Student: The target is a phospholipase/carboxylesterase from Aspergillus: MPGSKPYPAPLVIAPQRSDRHTHTLILLHGRGSNGERFGQVFLESTHIARRLPTVKFVFPTARKRRSTVLKRIPINQWFDNYSLEDPNTRTDLQVDGLEESIFVLRGLIDEEARLLNGEYSRVIIGGLSQGCATSVLCLLGGFPEDGEIKQLGGFIGMSGWLPFQREISRLLGSSKDESVTDDDDPFSHDDEDGEDVPGHVQAINHIRDILDLSAL

The starting nanobody, numbered sequentially along its chain, is: QVQLQESGGGLVQAGGSLRLSCAASGTISGFYLTGWYRQAPGKEREFVATIKDNGSIYYADSVKGRFTISRDNAKNTVYLQMNSLKPEDTAVYYCAVFLAAPFGRLPDRLYWGQGTQVTVSS

Predicted complex (target, then binder):
């Protein structure tokens, strides 16, 4: 359950221009790593902090979760996986971790947007490996409905995948015939409920259901 | 890319001791765990002990106080000292290395050794 164990503090790298914070980049590490190690490698390899001196970097650390692959050793992971080779195996194991981790990620996004005068478009998210998987699902699922649109500024994915890709792809390819046959009856439209929802909306609502968010 | 070789298994009477070694070859960098697992006939492979790259150690409850994991970085070798052995410790013991891909590469990897038999007679 969310909040049953505290999450470690993220590694935070302030903008190199101490007088100006224009954007925040939140990046999630891969399975078994942490924000400190991933953040160090990312910044040393890309040199991006010097190139973007008004950008703040936030590297959160996943809480420890028992790993099925490692026979219940607790490691820092956003969600558990049955297989390192095929992320589509036993995806039921992924749901609790993804819901909880994305709830935490939404909280980080909200806080950084607040520090940026409520401008969600100045917050960029992403990650490496399962961190990418977690953050892309967060991006696609969005936020709880509150009457305000929260569009993020961008996404940076590194060596990731889309959780539940098979089911999402199936829903994207589905649609009902929305044609109107005026020859018979102007009232004979059959797109009146959620079962007539376009495939892309069905896919998003599937993600939102997994994340315990209401349908759009 | 990582090869693991266990040694030190054998037959021992209950109450006795053995020391297992796991020599690793190949490049290990970034975040990793080295650990010992065991599999008794007809049972699933289970966790025994692990040591992280930062030195943190975890033990399965069934072996706490009897087994000690340690590492010699100069030899790239991890050891499992097994004391007060019981017949239920009889199993094939496997060394494993979990390597978290540090940046922009393949999925995380779990490497296994070939295993070494430990038999504890009553």
């Amino acid at each position: 359950m969310p909040g049953s164990k505290p999450y470690p503090a993220p590694l935070v790298i302030a903008p190199q221009r101490s007088d100006r914070h224009t954007h925040t980049l939140i990046l999630l590490h891969g399975r078994g790593s942490n924000g400190e190690r991933f953040g160090q490698v990312f910044l040393e390899s890309t040199h991006i902090a010097r190139r973007l001196p008004t950008v703040k970097f936030v590297f959160p650390t996943a809480r420890k979760r028992r790993s099925t692959v490692l026979k219940r050793i607790p490691i820092n992971q956003w969600f558990d996986n049955y297989s390192l080779e095929d992320p589509n195996t036993r995806t039921d194991l992924q749901v609790d971790g993804l819901e909880e981790s994305i709830f935490v990620l939404r909280g980080l996004i909200d806080e950084e947007a607040r520090l940026l005068n409520g401008e969600y478009s100045r917050v960029i998210i992403g990650g490496l490996s399962q961190g990418c998987a977690t953050s892309v699902l967060c991006l696609l699922g969005g936020f709880p409905e509150d009457g305000e649109i929260k569009q993020l500024g961008g996404f940076i994915g590194m060596s990731g995948w889309l959780p539940f890709q098979r089911e999402i792809s199936r829903l994207l390819g589905s649609s009902k015939d929305e044609s109107v046959t005026d020859d018979d009856d102007p009232f004979s439209h059959d797109d009146e409920d959620g079962e007539d929802v376009p495939g892309h909306v069905q896919a998003i609502n599937h993600i939102r259901d997994i994340l315990d968010l209401s349908a759009l | 890319q990582v090869q693991l070789q266990e040694s030190g298994g054998g037959l021992v009477q209950a109450g006795g001791s053995l020391r297992l070694s796991c020599a690793a070859s190949g490049t290990i960098s970034g975040f990793y765990l080295t650990g010992w697992y065991r599999q008794a006939p007809g049972k699933e492979r289970e966790f025994v002990a692990t040591i992280k790259d930062n030195g943190s150690i975890y033990y399965a409850d069934s072996v706490k106080g009897r087994f000690t994991i340690s590492r010699d970085n100069a030899k790239n070798t991890v050891y499992l000292q097994m004391n007060s052995l019981k017949p239920e410790d009889t199993a094939v013991y496997y060394c494993a290395v979990f390597l978290a891909a540090p940046f922009g590469r393949l999925p995380d990897r779990l490497y296994w050794g070939q295993g070494t038999q430990v038999t504890v007679s009553s």

Tutor: Every structure here is computed rather than measured, as is every verdict on whether a mutation strengthens, weakens or preserves binding.

Student: The first trial puts lysine in place of the binder's Tyr58, a CDR2 residue with no steady target contact. What happens?

Tutor: It ranks far lower than the starting design, which remains the parent for the next mutation. No reliable pose emerges, and the contacts don't explain why.

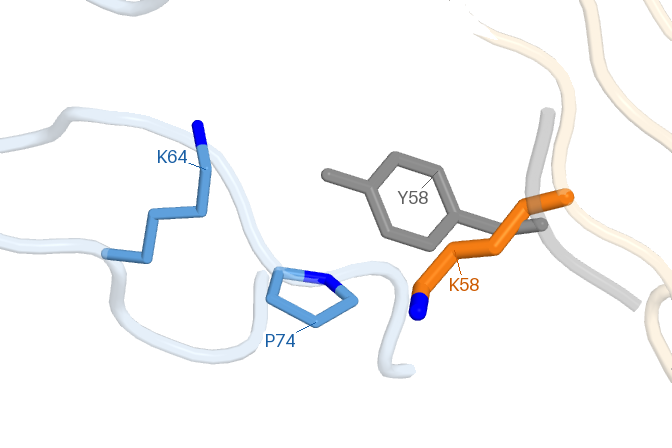
Lysine in place of Tyr58 with target Lys64 and Pro74; close-ups show the old side chain gray, the new one orange and target residues blue. In every panel, a dashed line is a polar contact in that particular model; only those that persist from model to model count as bonds in the text.

Student: What about aspartate in place of Gly30 in CDR1, which grazes target Arg37?

Tutor: That ranks lower. Aspartate also only grazes the arginine, forming no salt bridge. The binder's Tyr32 and Leu33 gain contacts, but its Phe31 leaves target Gly32 and Arg37, suggesting an unhelpful loop rearrangement.

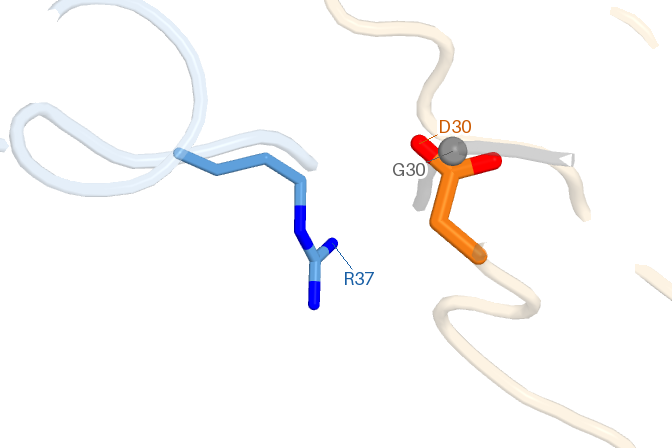
Aspartate in place of Gly30, with target Arg37.

Student: In CDR3, Phe98 rests against target Arg31, Leu70 and Leu84. How does valine in its place fare?

Tutor: Far lower, with no dependable pose. Valine is probably too small to span the three side chains that the ring reaches.

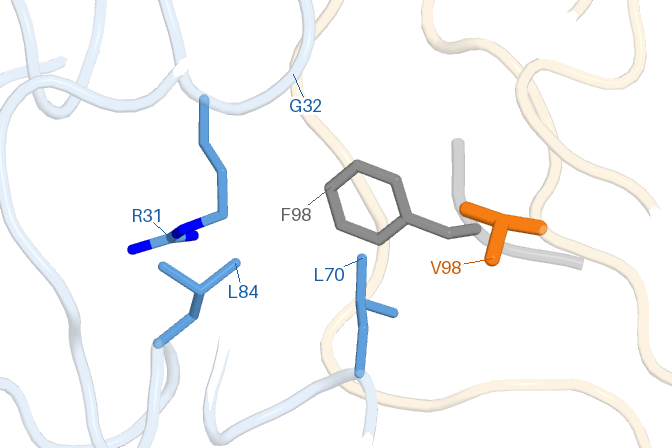
Valine in place of Phe98, with target Arg31, Gly32, Leu70 and Leu84.

Student: And leucine in place of Thr50, which sits in CDR2 against target Ile73?

Tutor: The design ranks lower, and its placement is uncertain. Leucine might seem a natural partner for isoleucine, but the spot may only have room for something compact.

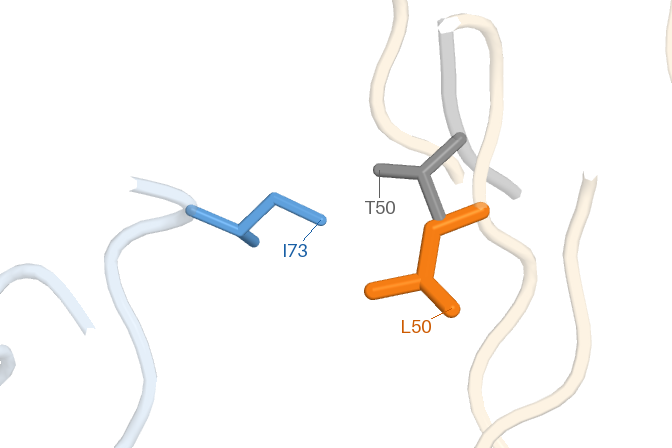
Leucine in place of Thr50, with target Ile73.

Student: Arg109 in CDR3 just brushes target Leu84. What does asparagine in its place do?

Tutor: It ranks far lower and yields no convincing pose. So light a contact doesn't explain that; perhaps the arginine supports the loop's shape.

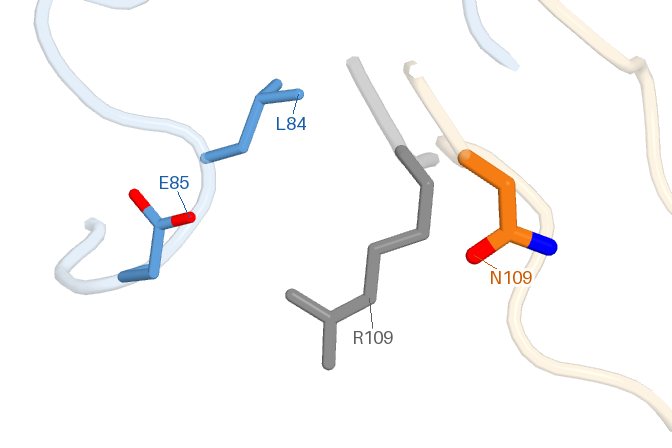
Asparagine in place of Arg109, with target Leu84 and Glu85.

Student: Next is isoleucine in place of Leu33 in CDR1, which lightly touches target Leu70 and Ile75.

Tutor: This ranks far higher and becomes the parent. Ile33 itself only skims target Leu70, but the backbone of the binder's Pro102 gains a hydrogen bond to target Ser159. The benefit may be indirect, with isoleucine's branching near the backbone helping to position the loops.

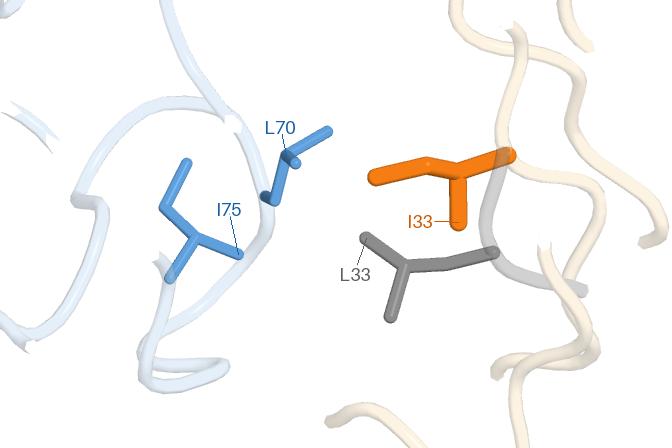
Isoleucine in place of Leu33, with target Leu70 and Ile75.

Student: Suppose prolines go in place of both Ala101 and Gly104 in CDR3. The alanine grazes target Leu128, Ser129 and Ser159, and the glycine's backbone hydrogen-bonds to that Ser159.

Tutor: The pair ranks far lower. Neither proline holds a steady contact, and the binder's Pro102 loses its hydrogen bond too. Proline restricts the backbone and lacks an amide hydrogen, which could upset this loop, though either mutation might be responsible.

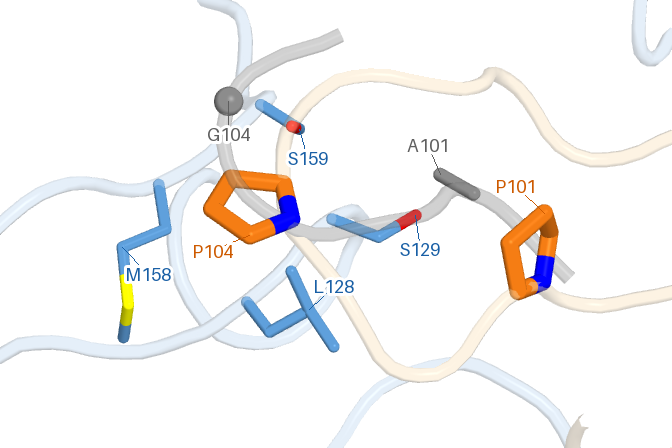
Prolines in place of Ala101 and Gly104, with target Leu128, Ser129, Met158 and Ser159.

Student: In this parent, Tyr58 lies against target Pro74. What about leucine in its place?

Tutor: The ranking is about the same, so tyrosine stays. Leucine brushes target Ile73 and Pro74, while the binder's framework Arg45 meets target Lys71. A ring seems dispensable here, although the earlier lysine suggests positive charge is unwelcome.

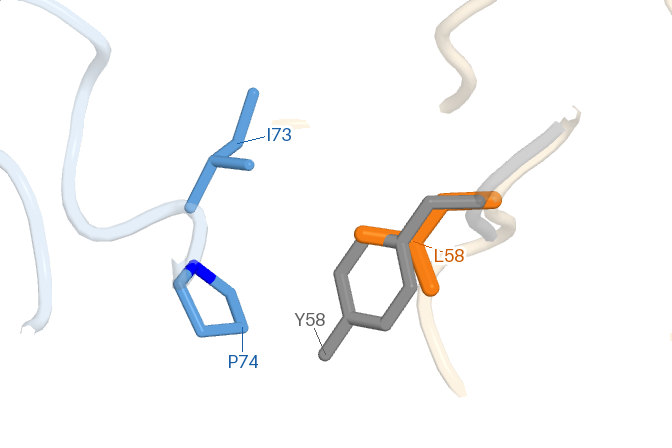
Leucine in place of Tyr58, with target Ile73 and Pro74.

Student: Now take tyrosine in place of Asp53 in CDR2, with leucine in place of Phe98. The aspartate forms a salt bridge with target Arg37, and the phenylalanine still contacts target Arg31, Leu70 and Leu84.

Tutor: Together they rank far lower, without a trustworthy pose. Losing either the charge pair or the broad ring could account for it.

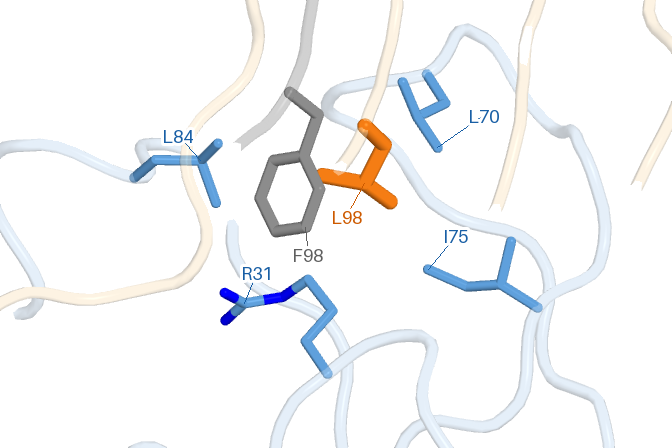
Leucine in place of Phe98, with target Arg31, Leu70, Ile75 and Leu84.

Student: How about isoleucine in place of Phe31 and phenylalanine in place of Leu110? Phe31 in CDR1 covers target Gly32, Ser33 and Arg37; Leu110 in CDR3 leans on target Leu70.

Tutor: That design ranks far lower and finds no settled pose. Both positions stay hydrophobic, so shape probably matters at one or both.

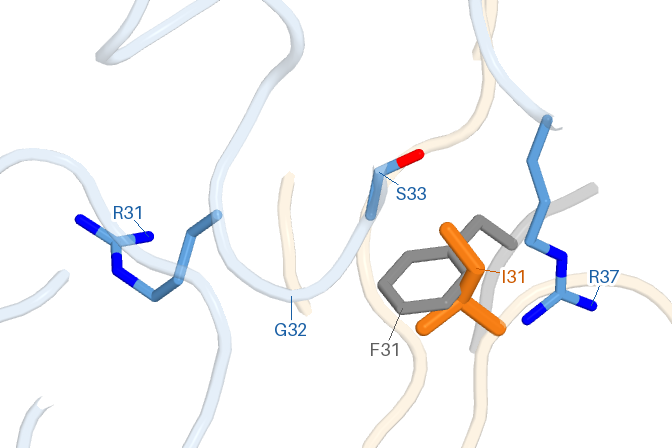
Isoleucine in place of Phe31, with target Arg31, Gly32, Ser33 and Arg37.

Student: Gly30 still grazes target Arg37. What happens with alanine in its place?

Tutor: It ranks far lower. Alanine makes no steady contact. The binder's Phe103 gains target Thr46, but its Tyr37 leaves target Ile73, and both backbone hydrogen bonds to target Ser159 disappear. Since aspartate also ranks lower, the loop may need a backbone shape that glycine adopts most easily.

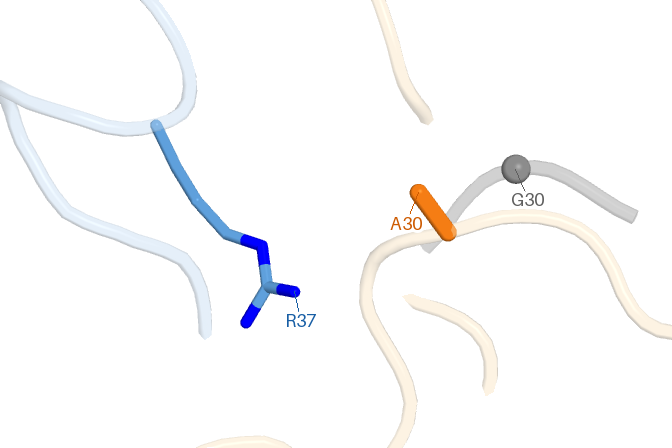
Alanine in place of Gly30, with target Arg37.

Student: And threonine in place of Pro102, the CDR3 residue whose backbone bonds to target Ser159?

Tutor: It ranks higher and is carried forward. Threonine only brushes target Leu128, and the hydrogen bonds from binder positions 102 and 104 are gone. However, the binder's Phe103 trades target Val41 for Ser45 and Thr46, and its Arg45 reaches target Lys71. A freer backbone may let the ring settle better against that helical stretch.

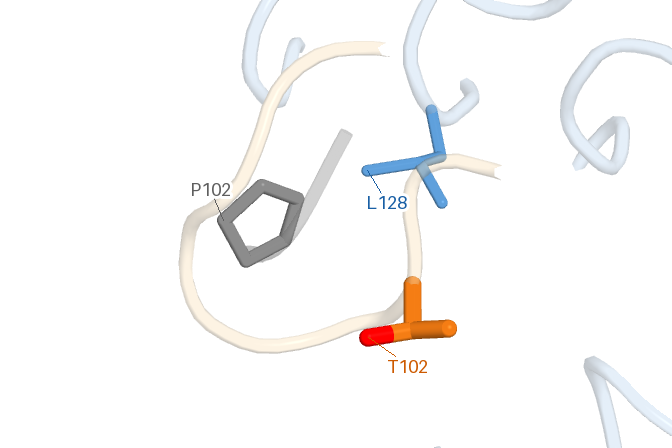
Threonine in place of Pro102, with target Leu128.

Student: What of phenylalanine in place of Tyr58, with glutamate in place of Leu110? The old residues contact target Pro74 and Leu70, respectively.

Tutor: The combination ranks far lower, with no reliable pose. Position 58 tolerates leucine in an earlier parent, so I suspect the charge set against hydrophobic target Leu70, but glutamate isn't tested alone.

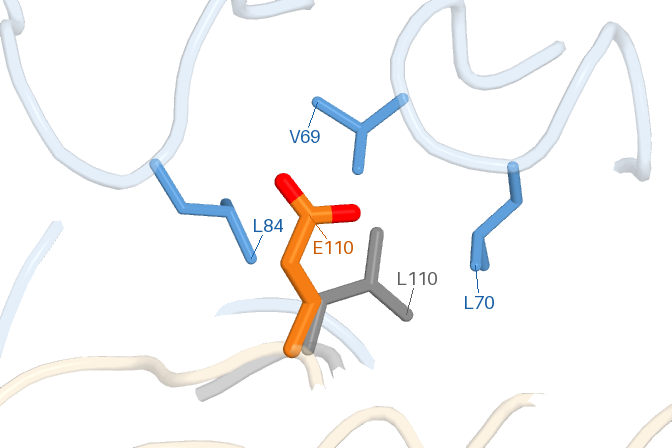
Glutamate in place of Leu110, with target Val69, Leu70 and Leu84.

Student: Asp53 pairs with target Arg37. How does glutamate in its place compare?

Tutor: It ranks about level, and the parent keeps aspartate. The salt bridge survives. The binder's Tyr37 gains a hydrogen bond to the backbone of target Leu70, its Phe103 shifts from target Thr46 to Val41, and its Arg45 leaves target Lys71. Either acid seems able to reach the target's arginine.

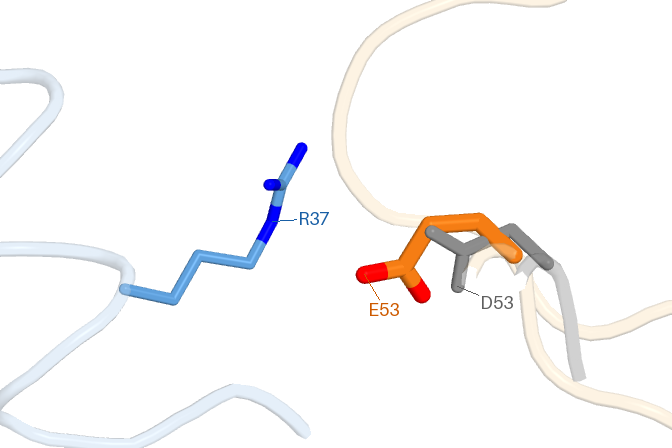
Glutamate in place of Asp53, with target Arg37.

Student: Consider isoleucine in place of Ala100 and serine in place of Gly104, both in CDR3. The alanine skims target Arg31, and the glycine now has no steady contact.

Tutor: This ranks higher, giving a new parent. Ile100 settles against target Gly32 and Ser33, while Ser104 grazes target Val41. The binder's Phe31 moves off that glycine and serine onto Val41, and its Asp108 stops leaning on target Leu84. The larger isoleucine plausibly covers more surface, but the credit belongs to the pair.

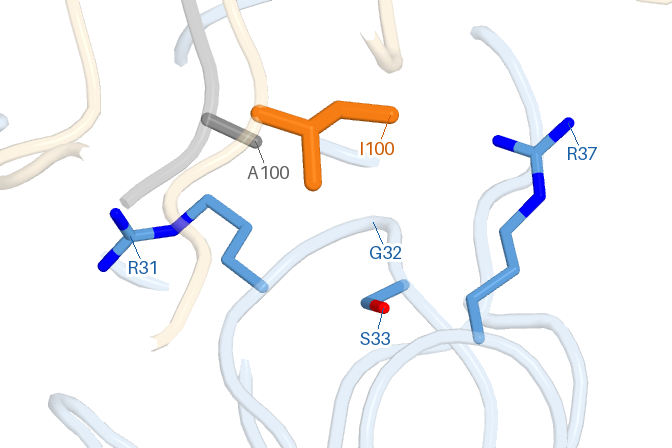
Isoleucine in place of Ala100, with target Arg31, Gly32, Ser33 and Arg37.

Student: Asp108 in CDR3 forms a salt bridge with target Arg31. What about tryptophan in its place?

Tutor: The design ranks far lower. Tryptophan lies against target Leu84, but the salt bridge is lost, and hydrophobic contact apparently cannot make up for it.

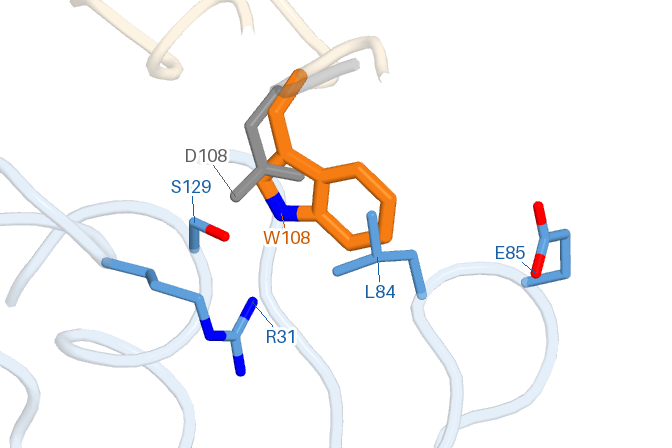
Tryptophan in place of Asp108, with target Arg31, Leu84, Glu85 and Ser129.

Student: And asparagine in place of Asp53, the partner of target Arg37?

Tutor: Lower than the parent. Asparagine hardly reaches the arginine. The binder's Tyr37 gains a hydrogen bond to the backbone of target Leu70, but its Arg45 and Trp112 leave target Lys71. Asparagine keeps the size and glutamate keeps the charge, so charge appears to be what counts.

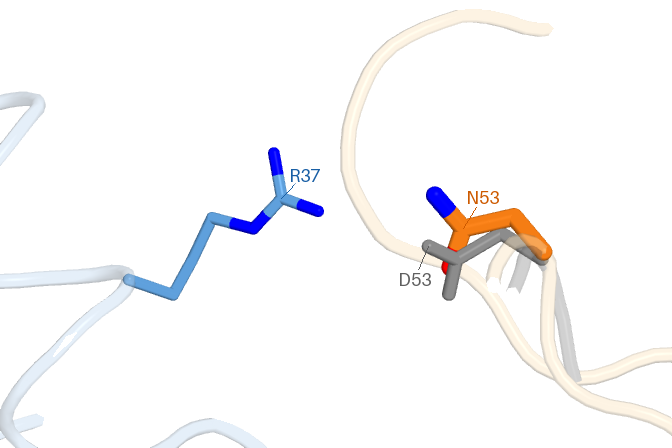
Asparagine in place of Asp53, with target Arg37.

Student: What about lysine in place of Ile33, which now rests on target Ile73, with histidine in place of Asn54, a CDR2 residue brushing target Arg37?

Tutor: They rank far lower, and no dependable pose appears. A charge against the target's isoleucine is a plausible cause, though histidine may contribute.

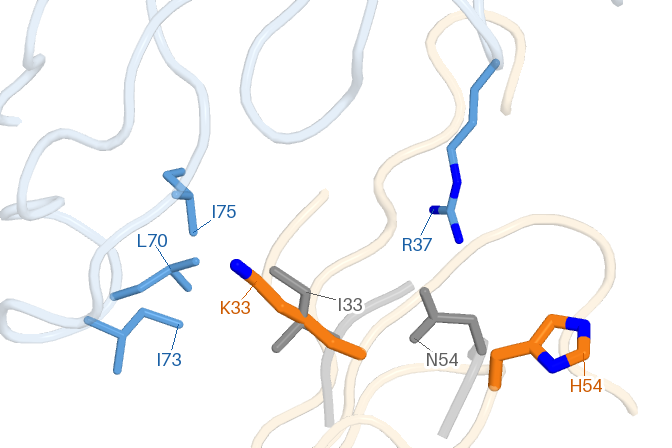
Lysine in place of Ile33 and histidine in place of Asn54, overlaid on the parent's pose, with target Arg37, Leu70, Ile73 and Ile75.

Student: Which design comes out best overall?

Tutor: The one carrying Ile33, Ile100, Thr102 and Ser104. It ranks far higher than the start, and its interface is predicted with confidence.

Its sequence is: QVQLQESGGGLVQAGGSLRLSCAASGTISGFYITGWYRQAPGKEREFVATIKDNGSIYYADSVKGRFTISRDNAKNTVYLQMNSLKPEDTAVYYCAVFLIATFSRLPDRLYWGQGTQVTVSS

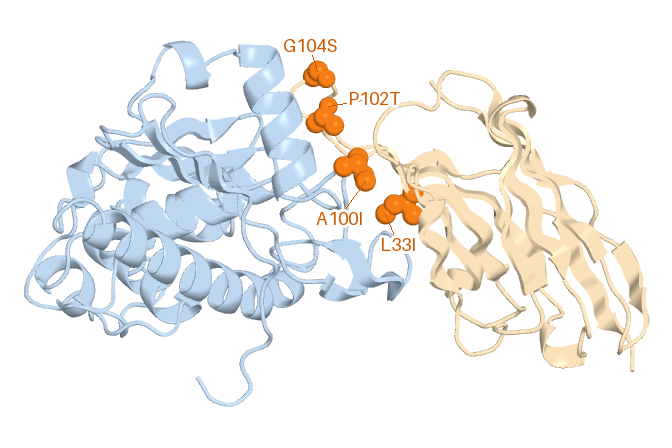
The final complex, with the target pale blue, the binder pale orange and the side chains that differ from the start as orange spheres.

Student: So what does this target want from a binder?

Tutor: The predictions favor acids facing two target arginines: aspartate or glutamate at binder position 53 for Arg37, and aspartate at 108 for Arg31.

They also favor closely fitted, mostly hydrophobic packing. The binder's Phe98 spans target Arg31, Leu70 and Leu84, with its Leu110 also on Leu70. Binder Ile33, Phe47 and compact Thr50 gather around target Ile73, while Tyr58, or a leucine, sits by target Pro74. Binder Phe31 covers target Arg37 and Val41, and Phe103 meets target Phe42, Ser45, Thr46 and Met158, though that ring is never varied. In CDR3, threonine is preferred to proline at 102, and Ile100 with Ser104 is favored as a pair.

The predictions argue against neutralizing either acid, shrinking Phe98, putting lysine at 58, or replacing Gly30 or Arg109 despite their faint contacts. Less certainly, because these mutations come in pairs, they discourage charges at 33 and 110 and prolines at 101 and 104.